# Reading a nanobody interface on the repressor AllR

The nanobody in this study began on a patch of the transcriptional repressor AllR that combined aromatic side chains with charged and polar groups on neighboring helices and loops. Every structure and every effect on binding described here came from a prediction model, so each is a plausible estimate rather than a measurement.

AllR target: MSATDIKKPRGRPRQTAIESAPAKALDKGLSALRRIAESDGISLNDLSLDLEMPLATLHRLLLTLESHGFVRQSKSDATWSIGIEAFRVGSAFPRAAKLLSIARPVLKDLALKTGETANLGVIDQSEVIFIAQHETHHAIRAFFRPGSRSSWHSSGIGKVIVAFSDPLDQRSQLEKAPFEQFTQHTLVQVDELIQELKRIRNVGYAFDQEERFIGMRCIGAPVFNSNNQVVAGISISGPVARMSDDLIVQLGQETARHGEEISKQLGAGADH

Starting nanobody: EVQLVESGGGLVQAGGSLRLSCVASGITIGNHFMAWYRQPPGNERDWVATIWFKRTWYADSVKGRFTVSRDNAKNTLYLQMNSLEPEDTATYYCWDELHDIWGQGTLVTVSS

Numbering runs sequentially along each chain, without an antibody scheme. The nanobody's CDR1 lay against target F164, R201 and N202, its CDR2 covered F164, G204 and F224 and reached N228 and E260, and its CDR3 met R201 and N202. Mutations always refer to the binder.

## 1. R55Y/W57K

In CDR2, R55 lay against target F224, hydrogen-bonded to N228 and formed a salt bridge with E260. W57 rested on N228 and bonded to its backbone. For the binder carrying R55Y/W57K, predicted association was favored over the starting design, and both mutations were kept.

The pose shifted. Y55 nestled against target F224, N228, A268 and G269, K57 paired with D166, and binder K54 took over the bridge to E260. Binder W52 lost its contact with G204 and its bond to the R201 backbone. An aromatic ring on a largely nonpolar surface and a new charge pair were both plausible gains, but their effects could not be separated.

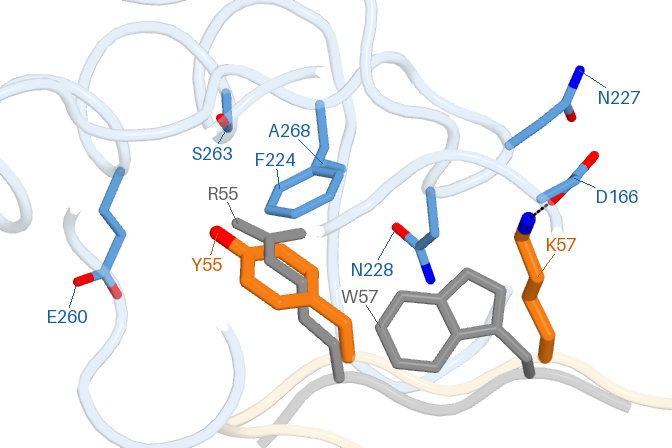
R55Y/W57K near target D166, F224, N228 and E260, with old side chains gray, new ones orange and target residues blue. Only one of the repeated predictions is pictured each time, with dashes for its possible hydrogen bonds; some don't hold up in repeat predictions, and the text doesn't count them.

## 2. L98D

L98, in CDR3, sat against target N202. The L98D variant was predicted to bind far less avidly than the best design so far.

The model could not place it reliably. Although N202 is polar, leucine probably supplied a close fit that a shorter, charged side chain, costly to strip of water, could not.

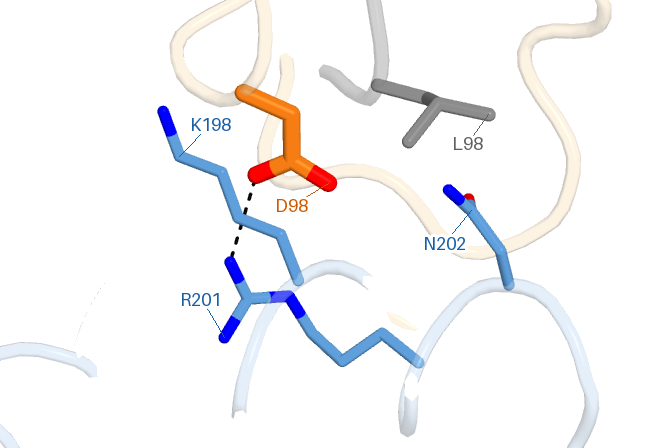
L98D beside target K198, R201 and N202.

## 3. Y55F/Y58E/L98M

Binder Y55 covered target F224, N228, A268 and G269, Y58 grazed H272, and L98 met N202. Predicted binding went down sharply with this combination.

No dependable pose emerged. Removing a hydroxyl, adding a negative charge and making a branched side chain more flexible could each have contributed.

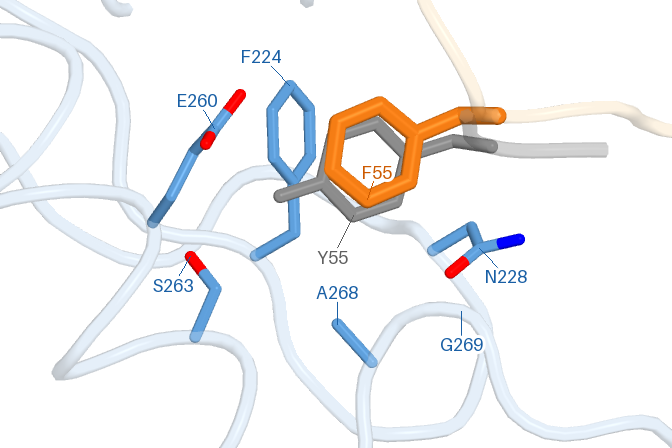
Y55F among target F224, N228, A268 and G269.

## 4. F53N/T56N/E97V

Binder F53 lay over target V203 and G204, T56 hydrogen-bonded to N228 and A270, and E97 formed a salt bridge with R201. With F53N/T56N/E97V, the modelled hold on the target loosened greatly.

The placement was uncertain. Valine cannot pair with arginine, which suggested one cause, though the CDR2 mutations may also have mattered.

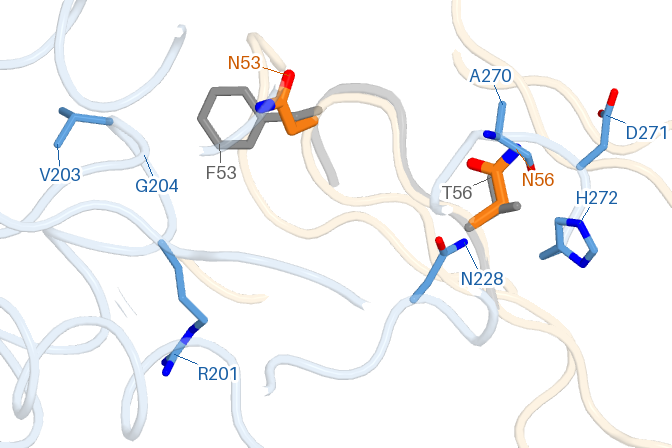
T56N and F53N near target V203, G204, N228 and A270, with the variant laid onto the earlier design's pose.

## 5. F33L

F33, in CDR1, pressed against target F164 and R201. Binding under F33L was predicted to be severely impaired.

The variant found no convincing pose. Leucine is still hydrophobic, so the missing feature was probably the broad, flat ring, which suits both an aromatic neighbor and an arginine side chain.

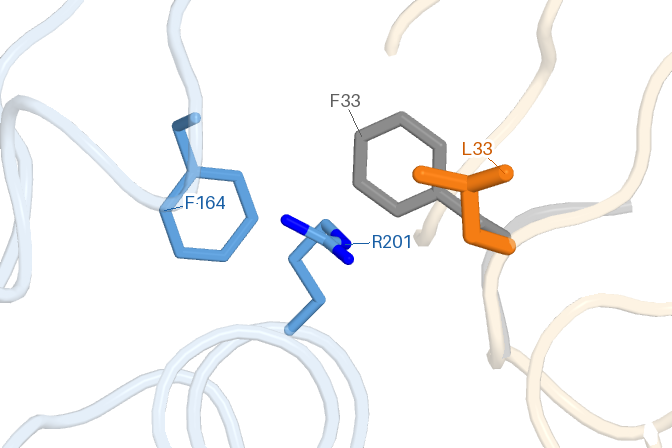
F33L beside target F164 and R201.

## 6. Y55V

Y55 spanned the target surface from F224 and N228 to A268 and G269. For the binder carrying Y55V, computed association was strongly disfavored relative to the best design so far.

Its position on AllR was unresolved. Valine was presumably too short to cover the area that tyrosine had.

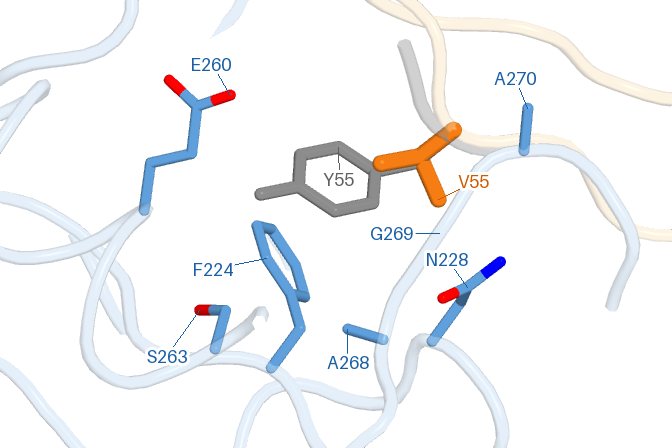
Y55V near target F224, N228, A268 and G269, with the variant laid onto the earlier design's pose.

## 7. E97D

E97, in CDR3, was the salt-bridge partner of target R201. The E97D variant was predicted to bind more avidly than the best design so far, and the mutation was carried forward.

D97 made the same bridge, so the contacts alone did not explain the gain. A shorter acid may have given up less flexibility on pairing.

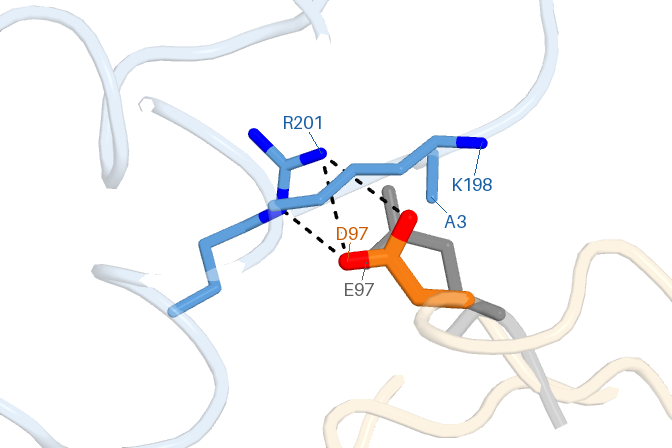
E97D near target K198 and R201.

## 8. F33Y/F53R/K54S

Binder F33 touched target F164 and R201, and F53 lay along N202, V203 and G204. K54 paired with E260 and shared a backbone hydrogen bond with A270. Predicted binding rose greatly with F33Y/F53R/K54S, and all three mutations were retained.

Y33 kept the same partners, R53 only brushed V203 and G204, and S54 had no lasting contact. The pose shifted: binder W47, in the framework, settled on target D166 and P167, and W52 regained its bond to the R201 backbone, while Y55 left G269. Better overall seating may have outweighed the lost salt bridge, but no single mutation could be credited.

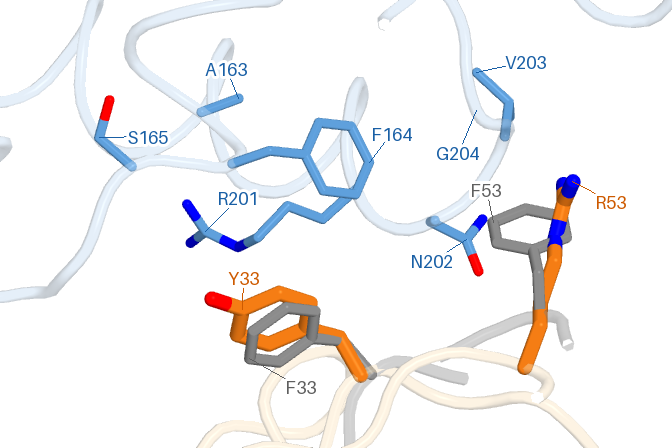
F33Y and F53R near target F164, R201, V203 and G204.

## 9. W52R/Y55F

W52, in CDR2, lay against target F164, G204 and F224 and hydrogen-bonded to the R201 backbone. Y55 touched F224, N228 and A268. With W52R/Y55F, the binder's hold was expected to loosen drastically.

No trustworthy pose was obtained. Placing a charge among target phenylalanines was a likely cost, although Y55F was again not tested alone.

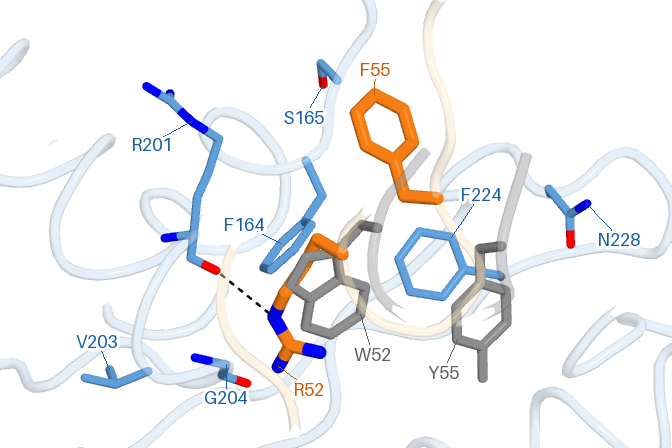
W52R and Y55F near target F164, G204, F224 and N228.

## 10. Y55W

Y55 rested on target F224, N228 and A268. Modelled binding under Y55W was greatly impaired.

W55 touched those same residues, so the contacts left the loss unexplained. Considered alongside Y55V, the result suggested that the site favored tyrosine's particular shape or hydroxyl over sheer bulk.

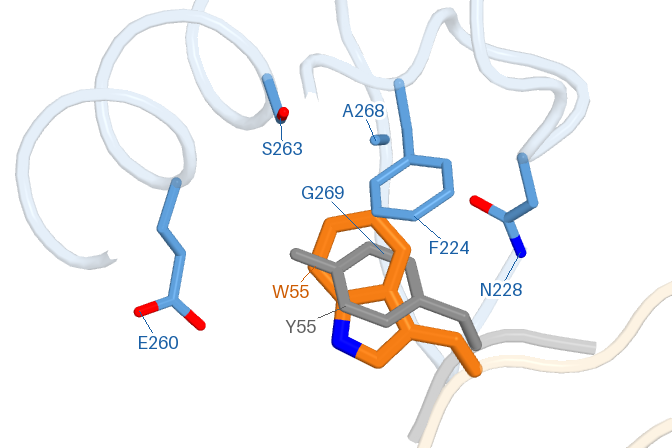
Y55W against target F224, N228 and A268.

## 11. W52F/Y55R/D97E

Binder W52 and Y55 both met target F224, with W52 also bonding to the R201 backbone, while D97 paired with the R201 side chain. For this triple mutant, predicted association was heavily disfavored relative to the best design so far.

The model settled on no clear pose. Phenylalanine lacks tryptophan's hydrogen-bonding ring NH, and the other mutations reversed changes from earlier gains, so all three were suspects.

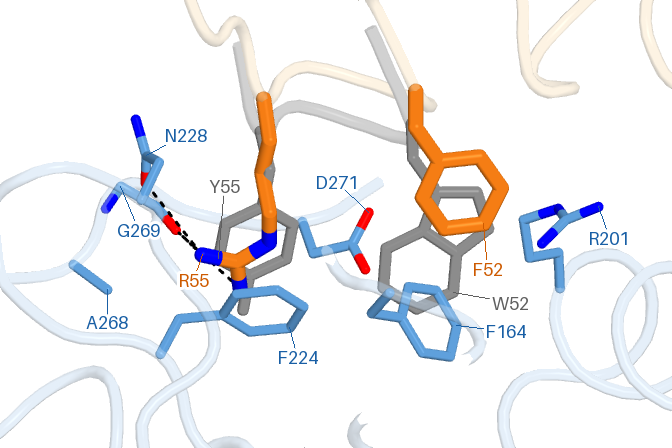
Y55R and W52F near target F164, R201, F224 and N228.

## 12. Y58H/D97T

Binder Y58 made only glancing contact with target D271, whereas D97 lay against R201 in a salt bridge. The Y58H/D97T variant was expected to bind much less avidly than the best design so far.

It could not be positioned with confidence. Losing the charge at 97 seemed the likelier cause, though Y58H could not be excluded.

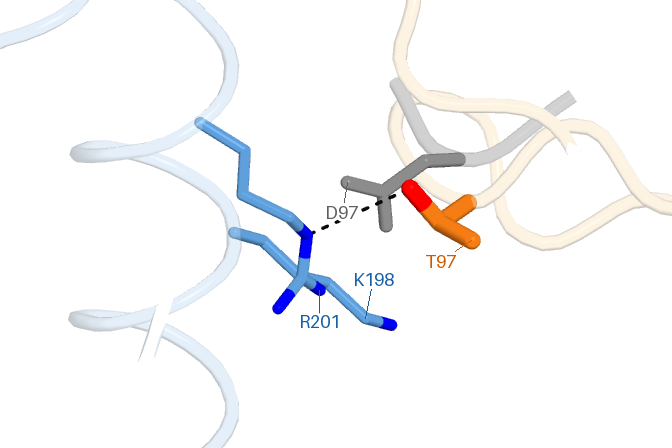
D97T near target K198 and R201.

## 13. Y33I/W52V/L98V

Binder Y33 and W52 shared target F164 and R201, and L98 touched N202. Computed binding fell steeply with Y33I/W52V/L98V.

No reliable arrangement appeared. All three replacements were smaller and branched near the backbone, and together they probably left gaps in the interface.

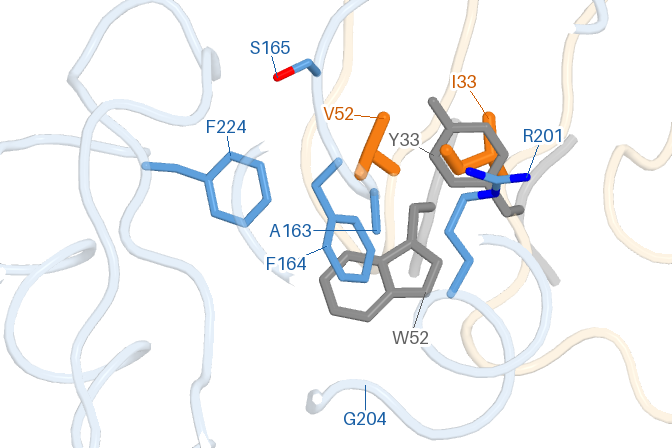
W52V and Y33I near target F164, R201, G204 and F224.

## 14. R53F/K57W/D97Q

Binder R53 skimmed target V203 and G204, K57 paired with D166 and bonded to the F164 backbone, and D97 paired with R201. With R53F/K57W/D97Q, the predicted hold loosened greatly.

The nanobody adopted a different pose, with F53 on target A139 and I140, W57 on I214 and G215, and Q97 on F213. Removing both salt bridges may have released it from its site, and the new, largely hydrophobic contacts evidently did not compensate.

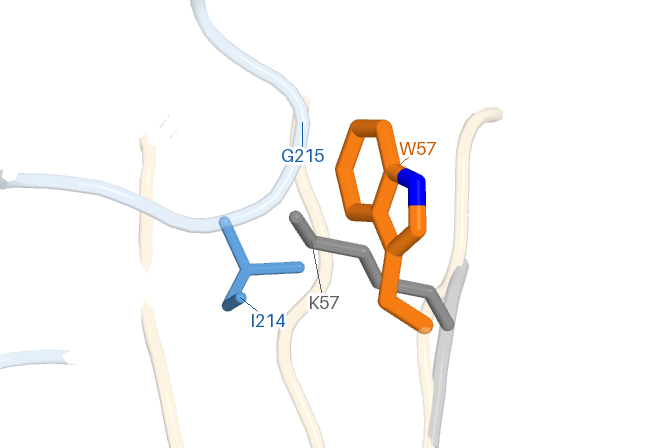
K57W near target I214 and G215, with the old binder laid onto the new pose.

## What the predictions favor on AllR

The best design overall was variant 8, carrying F33Y/F53R/K54S/R55Y/W57K/E97D. Its interface was modelled with confidence, and its predicted binding was far better than that of the starting nanobody.

Final nanobody: EVQLVESGGGLVQAGGSLRLSCVASGITIGNHYMAWYRQPPGNERDWVATIWRSYTKYADSVKGRFTVSRDNAKNTLYLQMNSLEPEDTATYYCWDDLHDIWGQGTLVTVSS

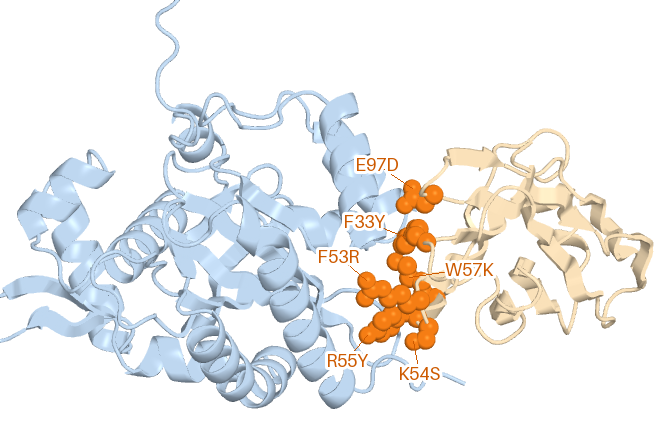
The final complex, with the target pale blue, the binder pale orange and side chains that differ from the start shown as orange spheres.

The predictions favored an aromatic core: a ring at binder position 33 against target F164 and R201, tryptophan at 52 against F164, G204 and F224, and tyrosine at 55 against F224, N228 and A268. Around it, they favored a short acid at 97 for R201, lysine at 57 for D166 and leucine at 98 for N202. Binder W47 on D166 and P167, and the T56 backbone bond to N228, completed the interface, while positions 53 and 54 needed little direct contact. Support was firmest at 33, 55, 97 and 98, which were mutated singly; 52 and 57 changed only in combinations.

The predictions argued against shrinking the aromatic core, replacing Y55 with valine or tryptophan, placing an acid at 98, or giving up the charge that paired with target R201.